The target is peptidyl-tRNA hydrolase, an enzyme that releases tRNA from peptidyl-tRNAs that have left the ribosome too early. The chain shown may be one domain of it.

Target sequence: MKQVIVVRSDLEMSKGKIAAQVAHASVIAAFEAYYNHREWFNEWWNSGQKKIVVKVRGEEELVKIYMEAISNGLPASIVRDAGLTELPPGTITAVAIGPAPDDRVDKLTGGLKLL

The binder is a nanobody, a single antibody domain that reaches its target mainly through three loops, CDR1, CDR2 and CDR3.

Starting binder sequence: QVQLVESGGGLVQAGGSLRLSCAASGRTSHLQDTGWFRQAQGKEREFVATIRRIFGPTYYTNSVKGRFTISRDDATNTVYLQMNSLKPEDTAIYYCAATNAFSPDRPDLEELYDYWGQGTQVTVSS

Predicted structure:
Amino acid sequence: MKQVIVVRSDLEMSKGKIAAQVAHASVIAAFEAYYNHREWFNEWWNSGQKKIVVKVRGEEELVKIYMEAISNGLPASIVRDAGLTELPPGTITAVAIGPAPDDRVDKLTGGLKLL
Amino acid sequence: QVQLVESGGGLVQAGGSLRLSCAASGRTSHLQDTGWFRQAQGKEREFVATIRRIFGPTYYTNSVKGRFTISRDDATNTVYLQMNSLKPEDTAIYYCAATNAFSPDRPDLEELYDYWGQGTQVTVSS
């Protein structure tokens, strides 16, 4: 079981801002798994909540990964920044996939580079 | 794809009440925020209220606090706006809006919402 969080490498975000976007995505996706895939959530939670952070170059690829995840019935989240600092309002910043079986997550994210 | 259909608008006397409904259909299981905006004739569309799916936090614009209540029925994928103590200045087209995205800090911006209904007219006569 793992969760993969995908961030944009084309945005100028401080380290703290990136960390906050990852955290937003991770928490919401974990909650989706808690409600809709409880056994996946429980195994992940009890085995150390493995997380991997990867990157993509733009919004289009990020949204595509999200749409593929939800169409395949995976726990997923997508984050829009409110535009309080650094970014325009409504900027899509991060997507999380899982917690889910490693092979299911890897089909969507296995080719992406680590952040 | 998500479709949103508003209902419950109409004509009401000042001090009266209406209940608006927003029925969501399609891929609704991932909606995070659902809420209401309104547009009076000759004005920009403004935020009214929103409800979040997780734990159900609610947010209101100041002019409607204490008079309007937003609620959600997960069994029917429907969000309600109970509007009490209506005033002539509440006259507007009311739009339902929804998003799959989690949007920290500011649920009140149109840019945060992906899906929009066609609107329902609310008219409050004095």

Both chains are numbered sequentially as shown, so the binder's numbers do not follow an antibody scheme. All structures and effects discussed here were computed by a structure prediction model, not measured, and real binding may differ.

The modelled site on the target combined three kinds of surface. One helix offered H24, I28, F31, E32 and Y35, a mostly greasy face with one acidic residue. A second helix offered Y66, M67, I70 and S71. Beside them ran an exposed strand with I78, V79, R80 and D81, followed by loop residues A82, L84 and P89.

The starting nanobody covered this site with all three loops. In CDR1, the binder's R27 hydrogen-bonded to the backbone of the target's I70, H30 packed against that same I70, and Q32 hydrogen-bonded to the target's E32. In CDR2, the binder's R53 formed a salt bridge with E32, while I54 and F55 lay against the greasy helix. CDR3 did the most: its F102 paired backbone to backbone with the target's I78 and R80, and its neighbors spread along the strand and the loops beyond.

Each variant below was compared with the parent, meaning the best design up to that moment. A variant that improved on the parent replaced it.

The first variant was R106S. The binder's R106 sat in CDR3, where its long side chain lay against the target's A82 and L84. Serine is much shorter and carries no charge. Predicted binding was unchanged, and the parent was kept. S106 had no steady contact with the target, although the neighboring D105 now touched A82. The arginine's contacts were probably worth little in the model.

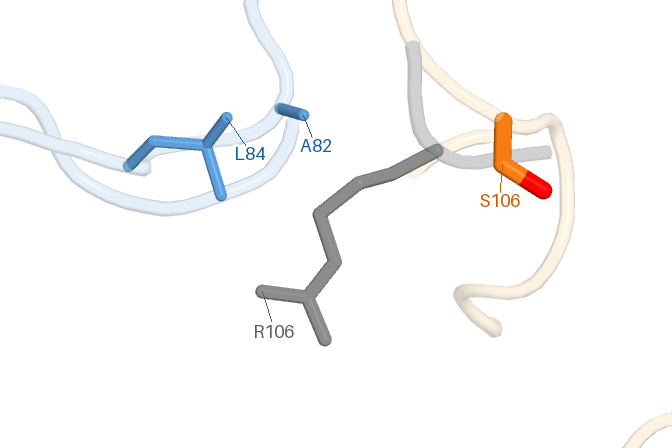
Close-up of R106S, with the old side chain in gray, the new one in orange and the target's A82 and L84 in blue. These views use one predicted model apiece and draw its polar contacts as dashes; the text goes by what most predictions agree on, which may be fewer bonds.

Next came L109Y, also in CDR3. The parent's L109 packed against the target's P89, and the swap put a larger, aromatic side chain with a polar hydroxyl in its place. The calculation saw no real difference, so the parent stayed. Y109 rested on the target's A82 instead of P89, and the binder's D105 touched A82 as well. One modest contact seems to have been traded for another.

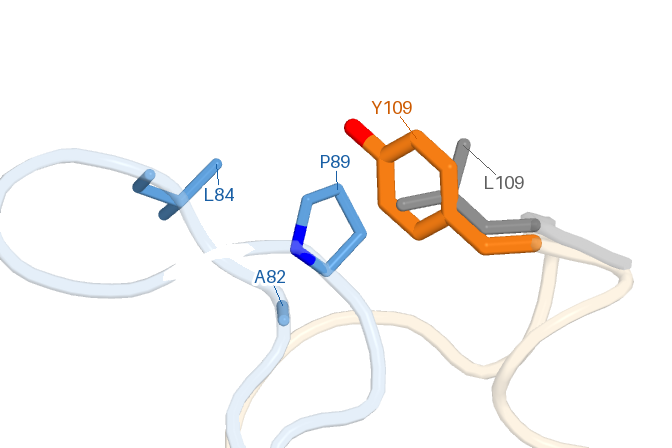
Close-up of L109Y with the target's A82, L84 and P89.

The third variant, A101F, changed a small CDR3 residue. The parent's A101 packed against the target's I78 and R80, right where the loop met the strand, and phenylalanine is far bulkier. The swap was disfavored by the calculation, and the parent was retained. F101 kept both contacts and added the target's I92, while the binder's L112 gained a backbone hydrogen bond to R80. More contact did not mean a better prediction here. The likeliest reason is size, with a large ring poorly accommodated at this spot. The binder's D105 also came close to the target's D81, a pairing of like charges that may have added to the cost.

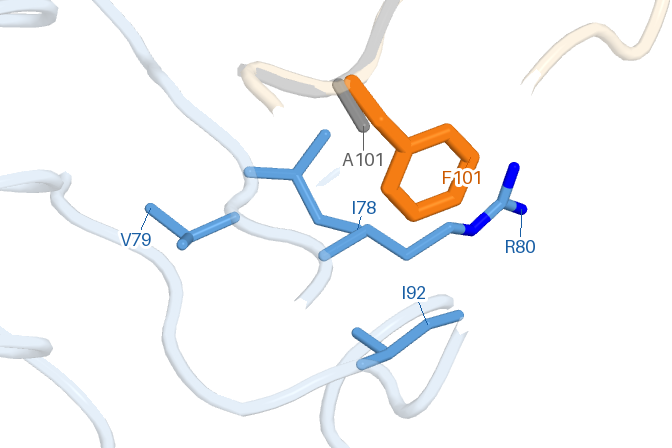
Close-up of A101F with the target's I78, V79, R80 and I92.

I54L moved the attention to CDR2. The parent's I54 packed against I28 and F31 on the target's greasy helix. Leucine has the same number of carbons, branched differently. Predicted binding was unchanged, and the parent carried on. L54 held both contacts and also reached the target's Y35. Since the two side chains are so alike in size and greasiness, a neutral result is unsurprising.

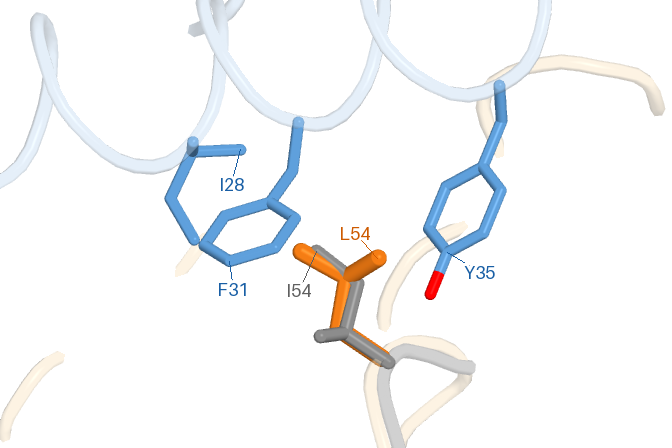
Close-up of I54L with the target's I28, F31 and Y35.

The swap F102I tested the center of CDR3. The parent's F102 packed its ring against the target's H24 and I28, while its backbone hydrogen-bonded with the backbones of I78 and R80. Isoleucine is greasy too, but smaller and without a ring. The predicted effect was negative, so the variant was set aside. The backbone pairing survived, and I102 packed against the target's I28 and V79, but contact with H24 was gone. The smaller, non-aromatic side chain probably filled this part of the site less well.

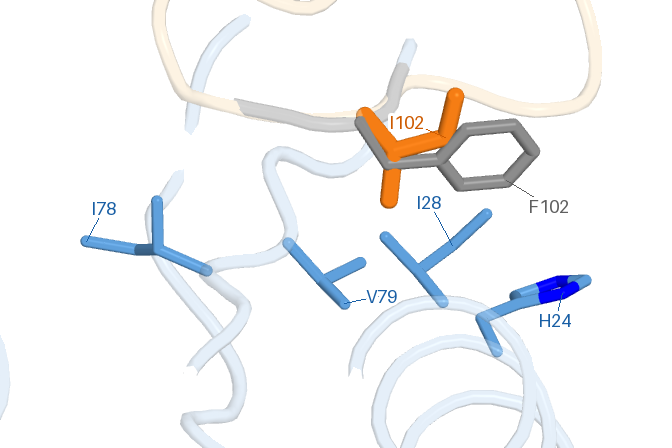
Close-up of F102I with the target's H24, I28, I78 and V79.

L109F returned to the CDR3 position already tried as tyrosine. Again the parent's L109 touched the target's P89, and the swap offered a ring, this time without the hydroxyl. Predicted binding neither rose nor fell appreciably, and the parent remained in place. F109 packed against the target's L84 rather than P89. Leucine, tyrosine and phenylalanine each found a different neighbor at much the same predicted value, which suggests a tolerant position.

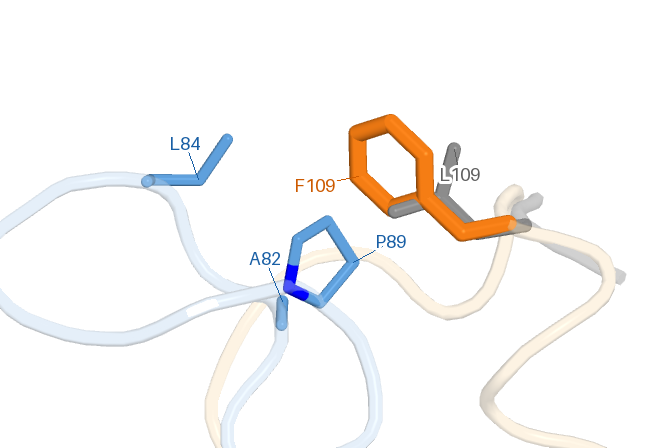
Close-up of L109F with the target's A82, L84 and P89.

D114F concerned a charged residue near the end of CDR3. The parent's D114 formed a salt bridge with the target's R80. Phenylalanine is large, greasy and uncharged. This swap was strongly disfavored by the calculation, and the parent was kept. F114 still packed against R80, but it could not replace the salt bridge, and the binder's A101 lost its contact with the target's I78. Loss of the negative charge opposite R80 is the probable main cause.

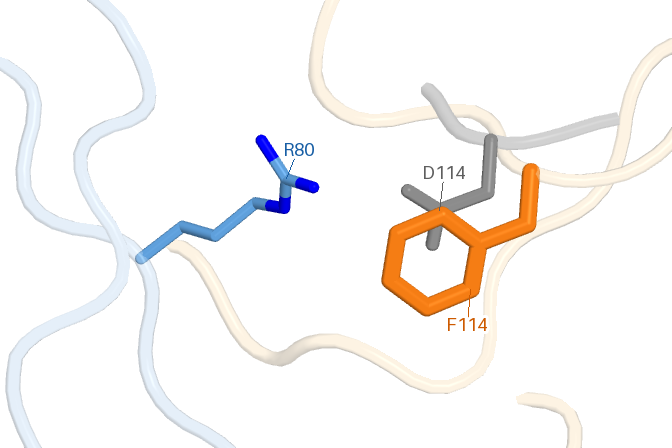
Close-up of D114F with the target's R80.

A101Y revisited the small CDR3 residue that had been tried as phenylalanine. The parent's alanine touched the target's I78 and R80; tyrosine brought a similar ring plus a hydroxyl. Predicted binding was reduced, and the parent stood. Y101 touched I78, R80 and I92, and the binder's L112 again gained a backbone hydrogen bond to R80. This time no like-charge approach by D105 appeared, yet the result was still unfavorable. That fits the idea that bulk itself is the problem at this position.

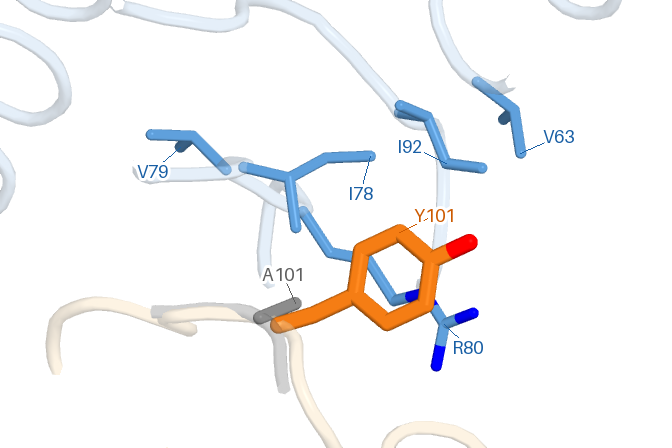
Close-up of A101Y with the target's V63, I78, V79, R80 and I92.

Then two swaps were made together, H30L + F102L. In the parent, H30 in CDR1 packed against the target's I70, and F102 in CDR3 packed against H24 and I28 while pairing backbone to backbone with I78 and R80. Both replacements were leucine. The predicted effect was strongly negative, and the parent went on unchanged. Neither leucine could be placed with confidence in the model, so there are no reliable new contacts to interpret. Nor can the loss be divided between the two swaps.

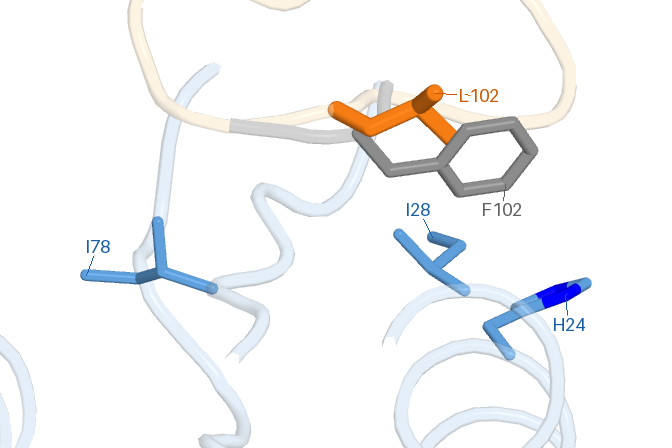
Close-up of F102L, from the variant H30L + F102L, with the target's H24, I28 and I78.

I54F came back to CDR2, where leucine had already been tried. The parent's I54 packed against the target's I28 and F31, and the swap introduced a larger, flat aromatic side chain. It was favored by the calculation, and I54F became part of the new parent. F54 packed against the target's F31, E32 and Y35, though its contact with I28 was not seen in this model. Reaching Y35 cannot be the whole explanation, because L54 did so without a gain. A larger aromatic surface beside the aromatic F31 and Y35 is the more likely reason.

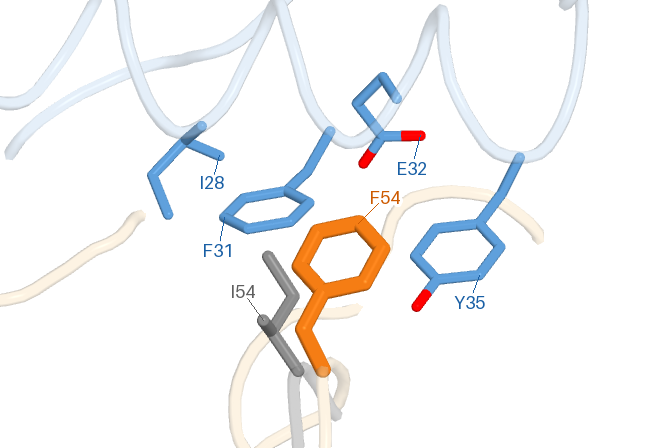
Close-up of I54F with the target's I28, F31, E32 and Y35.

R53K changed the neighboring CDR2 residue. The parent's R53 formed a salt bridge with the target's E32. Lysine keeps the positive charge on a slimmer side chain. Predicted binding was improved, and K53 joined F54 in the parent. The salt bridge to E32 was still there, so the listed contacts do not explain the gain. They show only that the charge pairing was preserved.

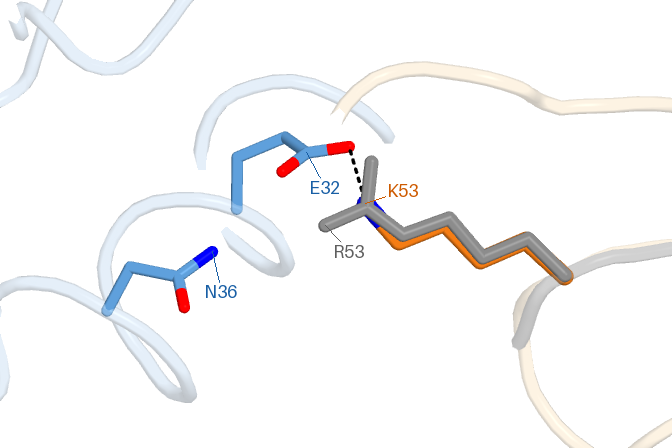
Close-up of R53K with the target's E32 and N36.

Q32Y tested CDR1. The parent's Q32 hydrogen-bonded to the target's E32, the same acidic residue that K53 engaged. Tyrosine is larger and aromatic but still has a polar group. The predicted effect was negative, and the parent kept its glutamine. Y32 made no hydrogen bond to E32 and packed against the target's I28 instead, while the binder's F54 lost its own contact with I28. The binder's L112 did pick up packing against R80. The probable cost was a polar contact given up for a greasy one that F54 had already been making.

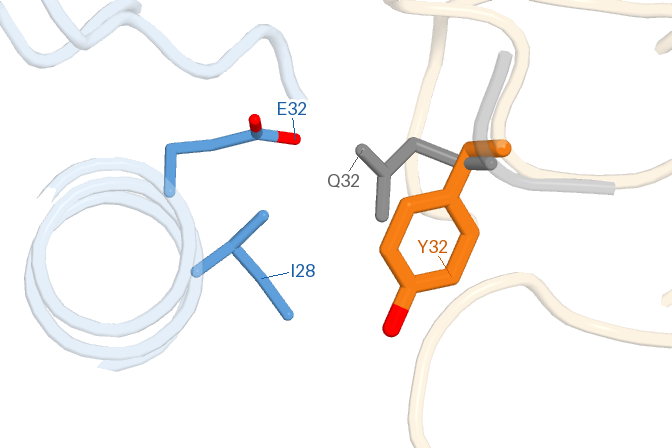
Close-up of Q32Y with the target's I28 and E32.

The next variant joined two CDR3 swaps, R106G + E111Y. The parent's R106 packed against the target's A82 and L84, while E111 made only slight contact with R80, P89 and G90. Glycine removed a side chain, and tyrosine replaced an acidic one with a large aromatic one. The pair was favored by the calculation, and both swaps passed into the parent. G106 made no steady contact. Y111 packed against the target's A82, P89 and G90, and its side chain hydrogen-bonded to the backbone of A82. The binder's D105 also hydrogen-bonded to that backbone and packed against A82, and L112 packed against R80. The new contacts at Y111 offer a plausible reason, but the two swaps were not separated, so the gain belongs to the pair.

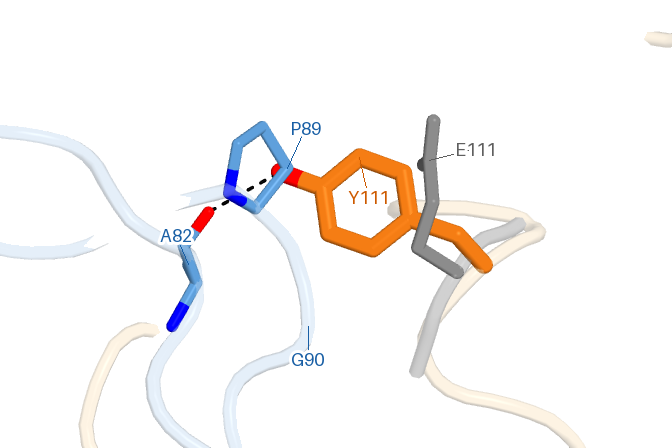
Close-up of E111Y, from the variant R106G + E111Y, with the target's A82, P89 and G90.

F54M went back to CDR2. By now the parent's F54 packed against the target's I28, F31, E32 and Y35. Methionine is long, flexible and greasy, but has no ring. Predicted binding was reduced, and F54 was retained. Only the contact with F31 remained. A flexible chain probably could not replace the broad surface of the ring.

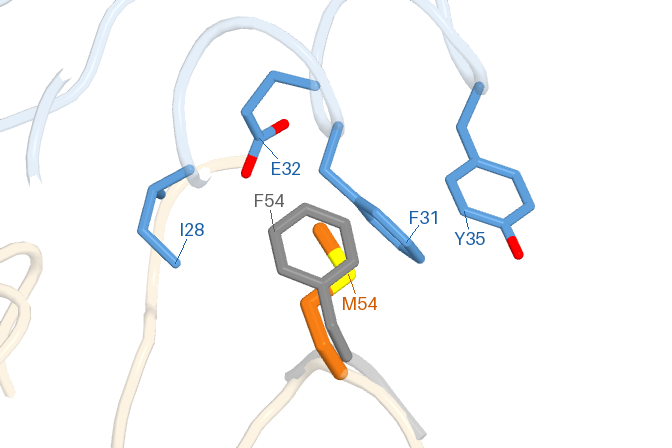
Close-up of F54M with the target's I28, F31, E32 and Y35.

F54L followed at the same CDR2 position, replacing the parent's phenylalanine and its four contacts with a smaller, branched side chain. The calculation disfavored this swap as well, leaving the parent as it was. L54 still packed against the target's I28, F31 and Y35 but lost E32. With most of the contacts intact, the likely shortfall was again the missing aromatic surface.

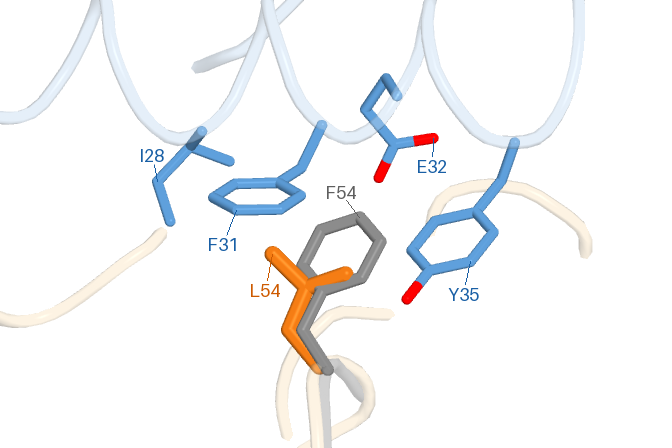
Close-up of F54L with the target's I28, F31, E32 and Y35.

F102L + Y111R combined two CDR3 swaps. The parent's F102 packed against the target's H24 and I28 and paired with the backbones of I78 and R80, while Y111 packed against A82, P89 and G90 and hydrogen-bonded to the backbone of A82. Predicted binding fell sharply, and neither swap was carried forward. L102 showed the same contacts as F102 had, whereas R111 kept only P89. The visible losses were therefore at position 111, perhaps because arginine lacks tyrosine's aromatic ring. Still, the variant cannot show how much each swap contributed.

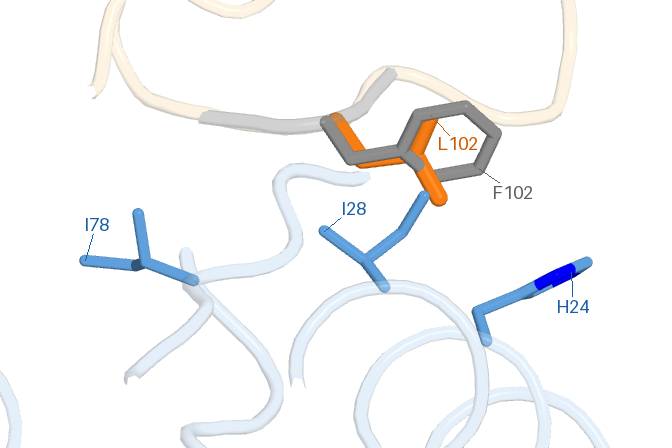
Close-up of F102L, from the variant F102L + Y111R, with the target's H24, I28 and I78.

F54I put the original isoleucine back into CDR2, now in a parent that also carried K53, G106 and Y111. The parent's F54 touched the target's I28, F31, E32 and Y35. The predicted effect was negative, and phenylalanine stayed. I54 packed against I28 and F31 only. The smaller side chain probably left part of the helix surface uncovered, in keeping with the gain seen when isoleucine first gave way to phenylalanine.

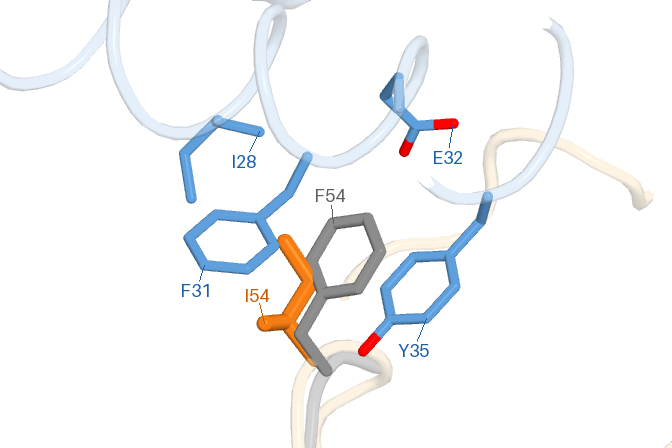
Close-up of F54I with the target's I28, F31, E32 and Y35.

The overall best design was therefore the parent carrying R53K, I54F, R106G and E111Y. Its predicted binding was much improved over the start, and its interface was modelled with confidence.

Final binder sequence: QVQLVESGGGLVQAGGSLRLSCAASGRTSHLQDTGWFRQAQGKEREFVATIRKFFGPTYYTNSVKGRFTISRDDATNTVYLQMNSLKPEDTAIYYCAATNAFSPDGPDLEYLYDYWGQGTQVTVSS

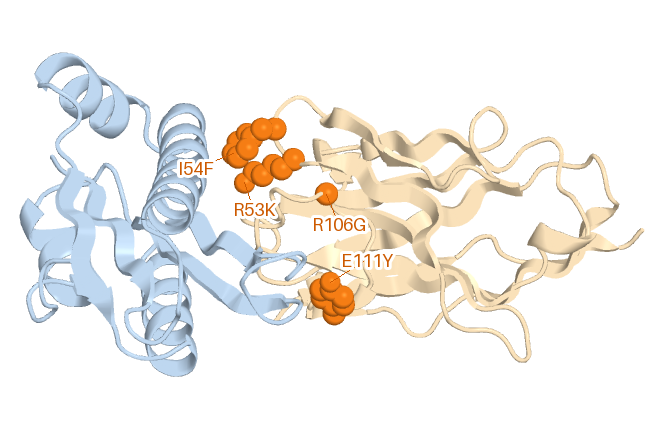
The whole final complex, with the target in pale blue, the binder in pale orange and the side chains that differ from the start as orange spheres.

What does this target want from a binder, as far as the predictions go? Against the greasy helix, they favored an aromatic side chain at binder position 54. Phenylalanine did better than isoleucine, leucine or methionine, and isoleucine and leucine were interchangeable in the starting design. Next to it, the target's acidic E32 called for a positive charge at position 53, with lysine preferred to arginine for reasons the contacts do not reveal. Q32 was also worth keeping for its hydrogen bond to E32, since tyrosine did worse.

Along the strand, the predictions favored an acidic residue at position 114 to meet the target's R80, and a small one at 101, where both larger rings were disfavored. Phenylalanine suited position 102. Isoleucine was worse there, while leucine was tried only in losing pairs, so its own effect is uncertain. H30 is similarly unresolved, because its only swap was part of a pair.

Toward the target's A82, P89 and G90, tyrosine at 111 looks promising, though its gain arrived together with G106. Position 106 tolerated the loss of its long side chain, and 109 accepted leucine, tyrosine or phenylalanine equally. The things to avoid are bulk at 101, loss of the charge at 114, and trading the ring at 54 for a smaller or more flexible greasy chain. A broader lesson is that counting contacts is not enough: the rings at 101 touched more of the target and were still predicted to bind less well.